Substitutions in a minibinder against STS14 protein

The target was STS14 protein: MASAFLVLIALAISHGSAQGAAPSTSPNTSAGTPEPVPLPKAAEEFLQGHNQARAAVGVGPLSWSSQLANATSLLVRYQRNNMGCKFANLSSSKYGGNQLWAGGQIVTPSMAVDVWVKEKEYYNHTDNSCLPDHRCGVYTQVVWRKSLQLGCAQATCVKEDASLTICFYDPPGNVVGESPY

The starting minibinder: MKKKNKKGTLFVLVSKENKGVKEENLLDLGEVLKKYIKKQNGIEDIKIKVVFDEDLEEEKKKETEGKVFAILVQ

All structures and binding outcomes here came from computed models of the complex, and none was measured.

The first variant made the substitution V68A in the binder's third strand, where valine only grazed target G103 and G104. By the model, binding was about as likely as before. Alanine brushed the same glycines, suggesting that the larger side chain had added little. The starting design remained the current lead.

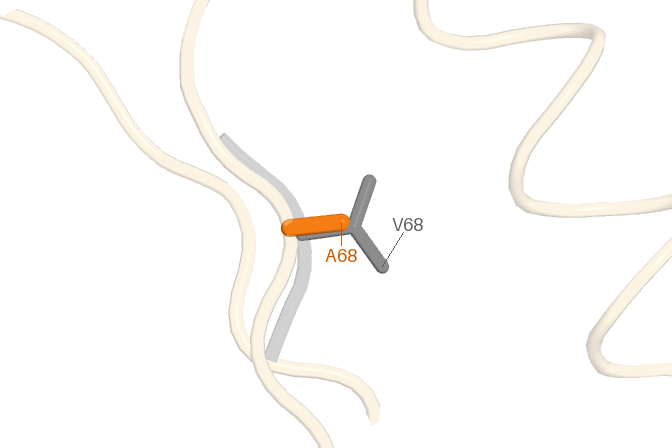
V68A, with the old side chain gray and the new one orange; target residues, blue in close-ups, are too distant to appear here. Each close-up shows one of several predicted models, with close polar atoms joined by dashes; the text goes by what most predictions agree on, which may be fewer bonds.

D28Q changed an aspartate in the binder's first helix that hydrogen-bonded to target Y122 and sat near the like charge of E121. The predicted chance of binding hardly moved. Glutamine made only faint contact with target K118, E121 and Y122, so relief from repulsion may have offset the lost hydrogen bond.

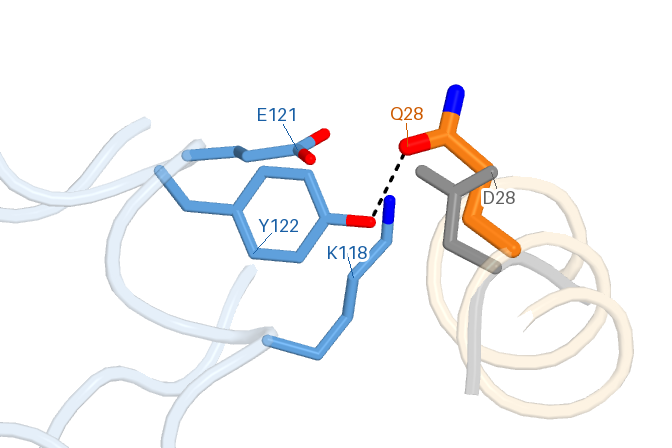
D28Q beside target K118, E121 and Y122.

Farther along that helix, Y36V replaced a tyrosine that rested against target M111 and D114 and hydrogen-bonded to the latter. The model judged this variant less likely to bind. Valine held on to M111 alone, and binder V32 lost its packing against target D114 and V115. A short, nonpolar side chain probably could not stand in for the link to D114, and tyrosine stayed.

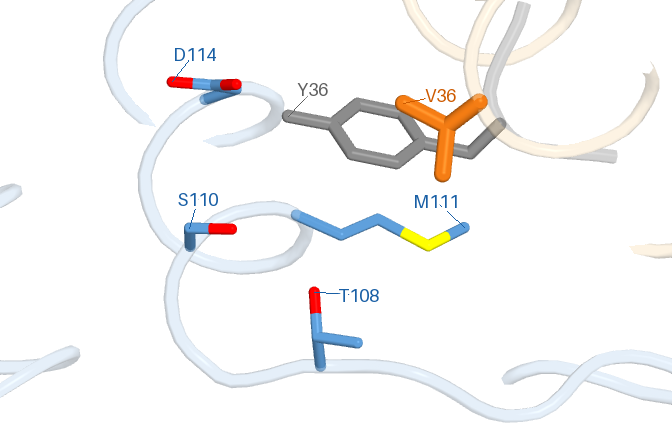
Y36V with target T108, S110, M111 and D114.

E24T altered a first-helix glutamate that just reached target H134. Binding was predicted to be about equally likely. Threonine touched the histidine just as lightly, as might be expected at the rim of an interface.

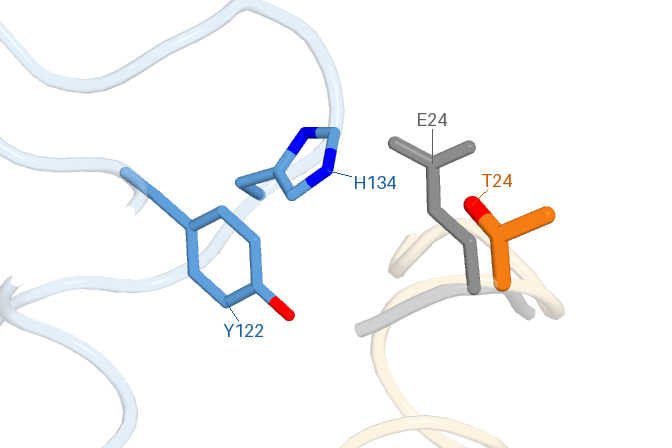
E24T near target Y122 and H134.

In the third strand, V73R replaced a valine that lay against target V115 and V138 and hydrogen-bonded through its backbone to R135. The model rated the variant level with the current lead. Arginine kept contact with V115 and formed a salt bridge with target E119, but also came close to the positive R135. That repulsion, with binder V32 and I71 losing contact with V115, may have cancelled the gain.

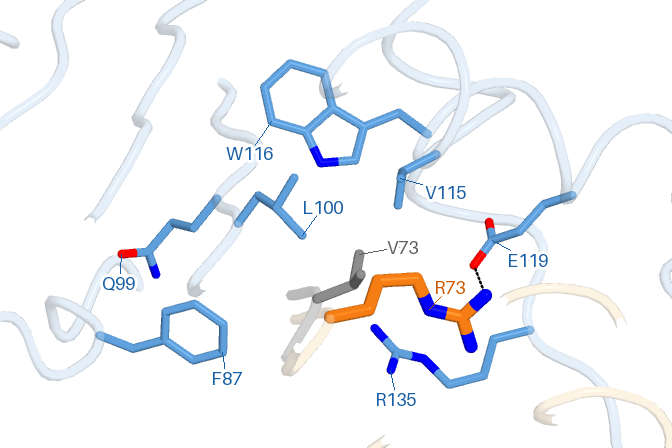
V73R among target residues including V115, E119 and R135.

V73L exchanged the same valine, with its contacts to target V115 and V138, for a larger hydrophobic residue. The modelled likelihood of binding stayed about the same. Leucine met both target valines too, so its extra bulk apparently found nothing more to use.

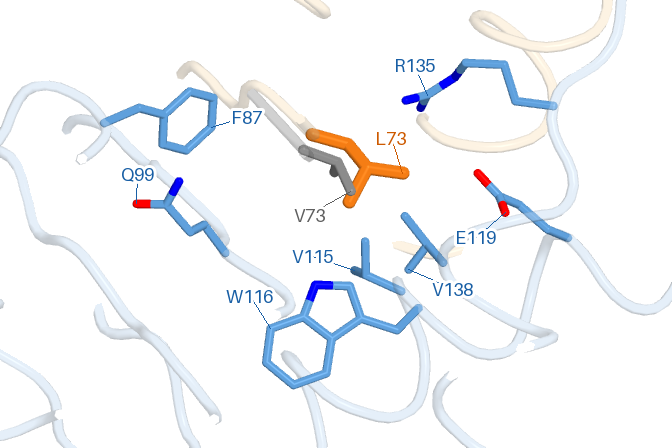
V73L with nearby target residues, including V115, R135 and V138.

K22I fell in a binder loop, where lysine leaned on target D133 and shared a backbone hydrogen bond with it. By the model, this made little difference to the chance of binding. Isoleucine preserved both interactions and added contact with target H134. The backbone bond, which either residue could supply, may have been what mattered.

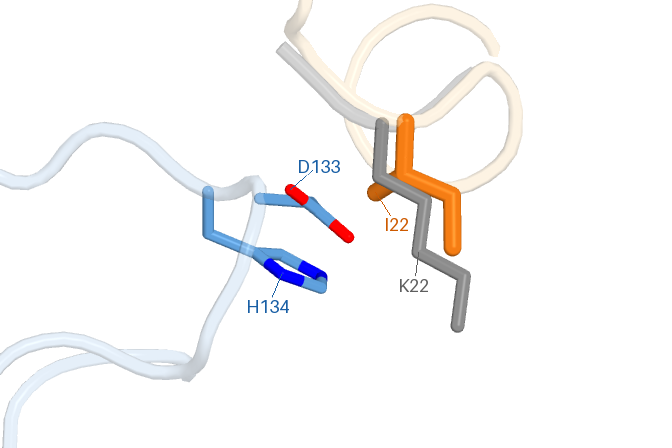
K22I next to target D133 and H134.

E24N returned to the first-helix glutamate that skimmed target H134. The variant came out no more or less likely to bind in the prediction. Asparagine had no consistent target partner, again suggesting that position 24 contributed little.

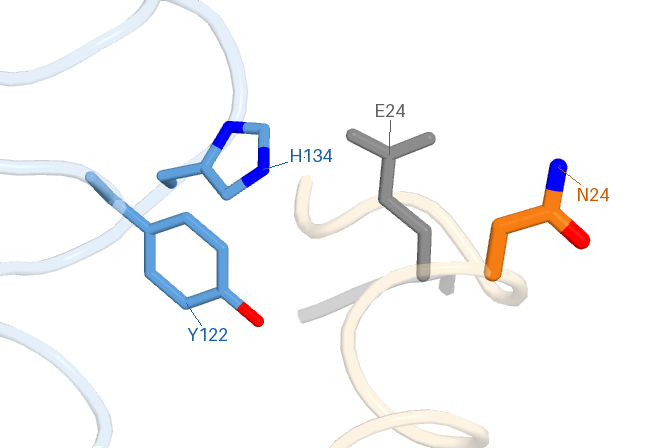
E24N with target Y122 and H134.

V21K put a charge on a loop position where valine lightly touched target D133 and R135. Predicted binding was essentially unchanged. Lysine only brushed D133 and formed no salt bridge, so merely lying near an opposite charge seemed insufficient.

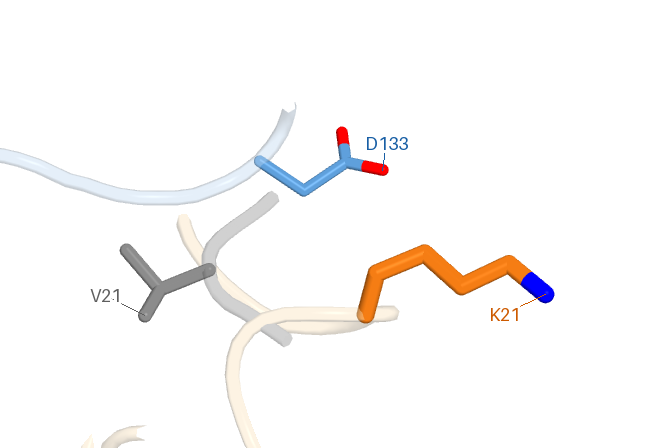
V21K near target D133, with the old binder overlaid on the new pose.

L72P changed a third-strand leucine that sat against target F87 and W101 and paired with W101 through a backbone hydrogen bond. This variant was far less likely to bind, by the model. It could not be placed reliably on the target, leaving no new contacts to interpret. Proline lacks an amide hydrogen and fits poorly in a strand, so it probably broke the pairing, though the loss of leucine's packing may also have counted. Leucine was retained.

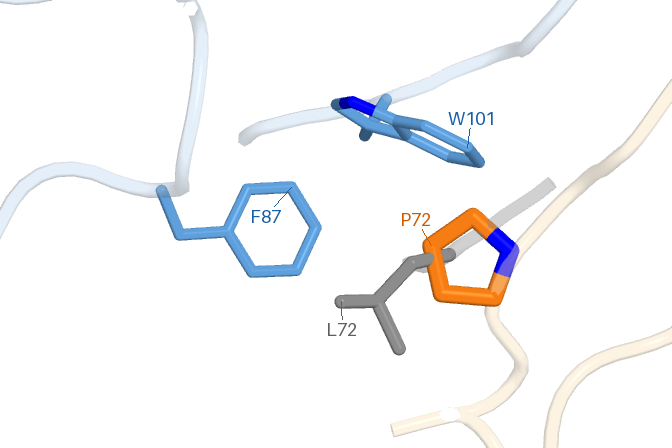
L72P with target F87 and W101.

I37E introduced an acid into the first helix, where isoleucine pressed against target Q105. The computed chance of binding fell. Glutamate scarcely reached Q105, and binder Q40 and N41 lost their hydrogen bonds to it. Isoleucine may have held that target glutamine in position for its polar partners. The starting design was still the current lead.

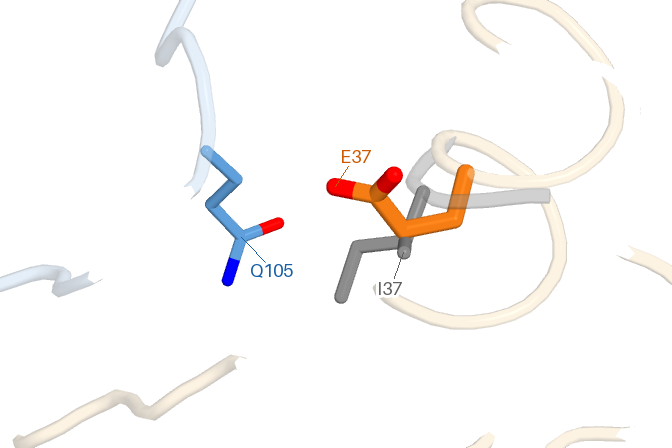
I37E beside target Q105.

L29Y replaced a first-helix leucine nestled against target V115 and K118. The model found this variant far more likely to bind, and it became the current lead. Tyrosine lay against target E119 and hydrogen-bonded to it. Elsewhere, binder N25 gained a hydrogen bond to the backbone of target D133, binder D28 no longer sat close to target E121, and binder I71 traded target L100 and V115 for A102. A longer side chain with a polar tip probably suited the acidic E119, although these surrounding shifts may have shared in the benefit.

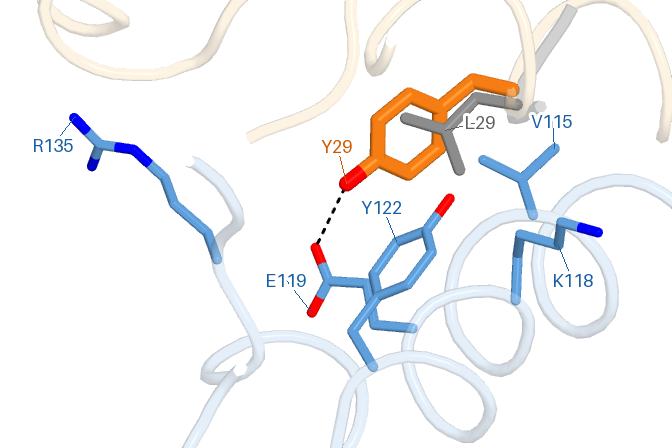
L29Y among target V115, K118, E119, Y122 and R135.

Y29K then swapped out that tyrosine, with its hydrogen bond and packing to target E119. Binding was modelled as about as likely as for the current lead. Lysine formed a salt bridge with E119 and also lay along target V115. This supported the idea that engaging E119 from position 29 mattered more than having an aromatic ring. Tyrosine was carried forward.

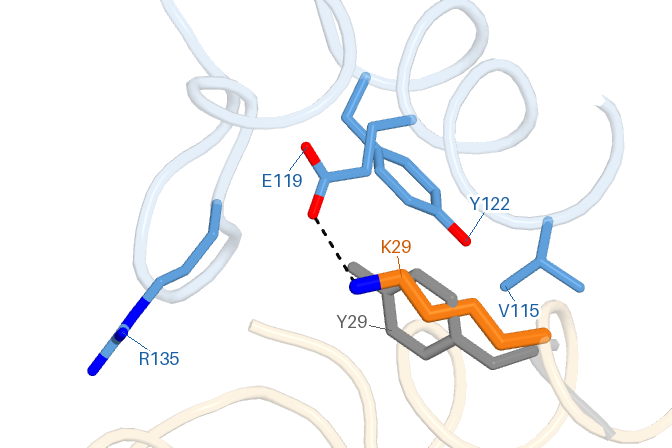
Y29K with target V115, E119, Y122 and R135.

One helical turn away, N25Q lengthened an asparagine that contacted target H134 and hydrogen-bonded to both H134 and the backbone of D133. The result was more likely to bind, by the model, and N25Q joined L29Y in the current lead. Glutamine settled against target Y122 and H134 and hydrogen-bonded to the backbone of R135. Binder K22 also gained contact with target H134, as did binder Y29 with target V115. The extra methylene plausibly let the amide reach a new backbone partner while fitting more snugly.

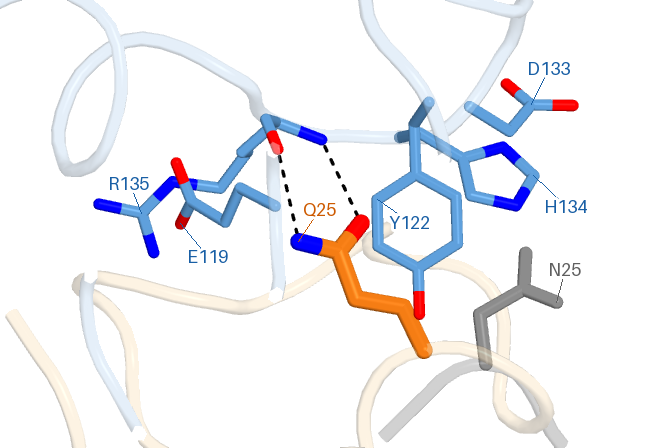
N25Q surrounded by target E119, Y122, D133, H134 and R135.

Q74N shortened the binder's C-terminal residue, which touched target F87 and made a backbone hydrogen bond with Q99. The model saw no real change in the likelihood of binding. Asparagine rested on F87 and Q99, while its backbone bonded to target R135 instead, apparently an even trade. Glutamine stayed.

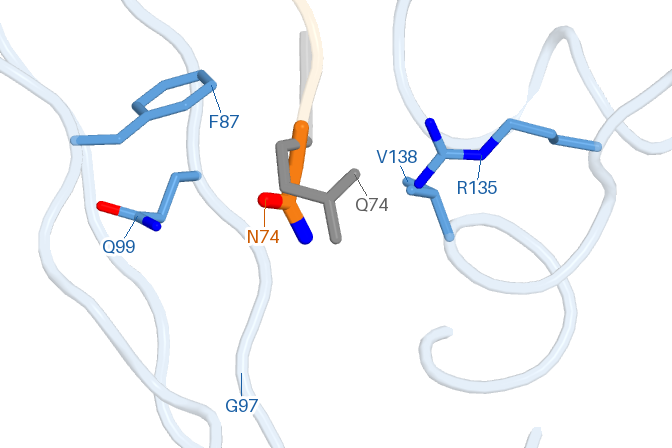
Q74N near target residues including F87, Q99 and R135.

Y36K replaced the first-helix tyrosine, which in the current lead covered target S110, M111 and D114 and hydrogen-bonded to D114. The predicted chance of binding held steady, and the substitution was not kept. Lysine maintained contact with M111, hydrogen-bonded to S110 and formed a salt bridge with D114. Set beside the earlier valine, this suggested that the position needed length and a polar partner for D114.

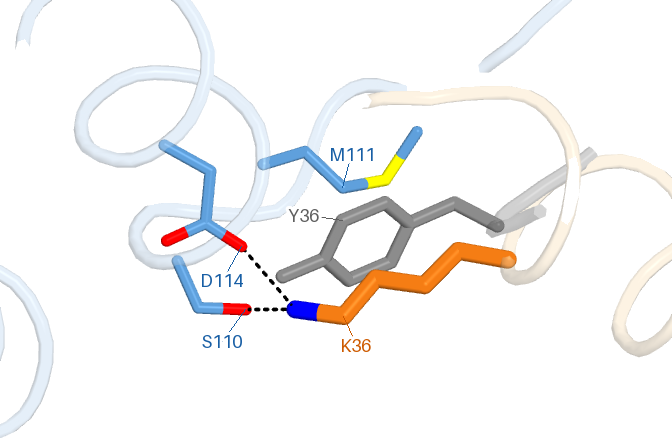
Y36K with target S110, M111 and D114.

The best design overall carried N25Q and L29Y and was far more likely to bind than the start, by the model: MKKKNKKGTLFVLVSKENKGVKEEQLLDYGEVLKKYIKKQNGIEDIKIKVVFDEDLEEEKKKETEGKVFAILVQ

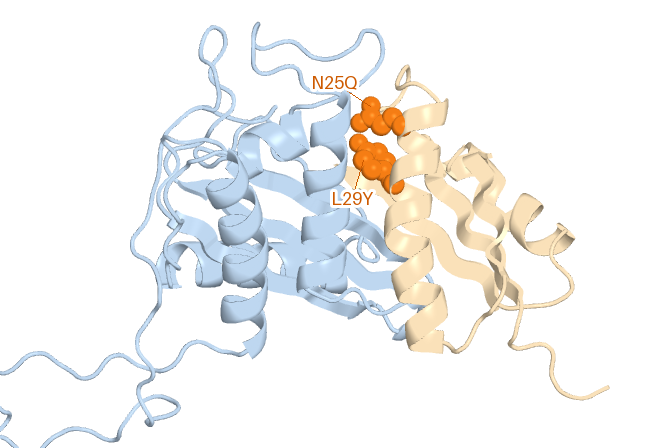
The whole final complex, with the target pale blue, the binder pale orange and the side chains changed by N25Q and L29Y as orange spheres.

Against this target, the predictions favored a binder that presented a strand and a helix together. On the strand, binder A70, L72 and Q74 paired with the backbones of target G103, W101 and Q99, while the hydrophobic L72 lay against the aromatic F87 and W101. On the helix, they favored long side chains with polar ends: glutamine at 25 to reach target Y122, H134 and the R135 backbone, tyrosine or lysine at 29 for target E119, and tyrosine or lysine at 36 for target M111 and D114. Hydrophobic I37, with binder Q40 and N41 nearby, suited target Q105.

The models disfavored proline in the paired strand at 72, a short nonpolar residue at 36 and an acid at 37. Binder positions 21, 22, 24, 28, 68, 73 and 74 tolerated the substitutions tried without a predicted gain. Even a new salt bridge to target E119 brought no modelled benefit from position 73, where arginine also faced a like charge.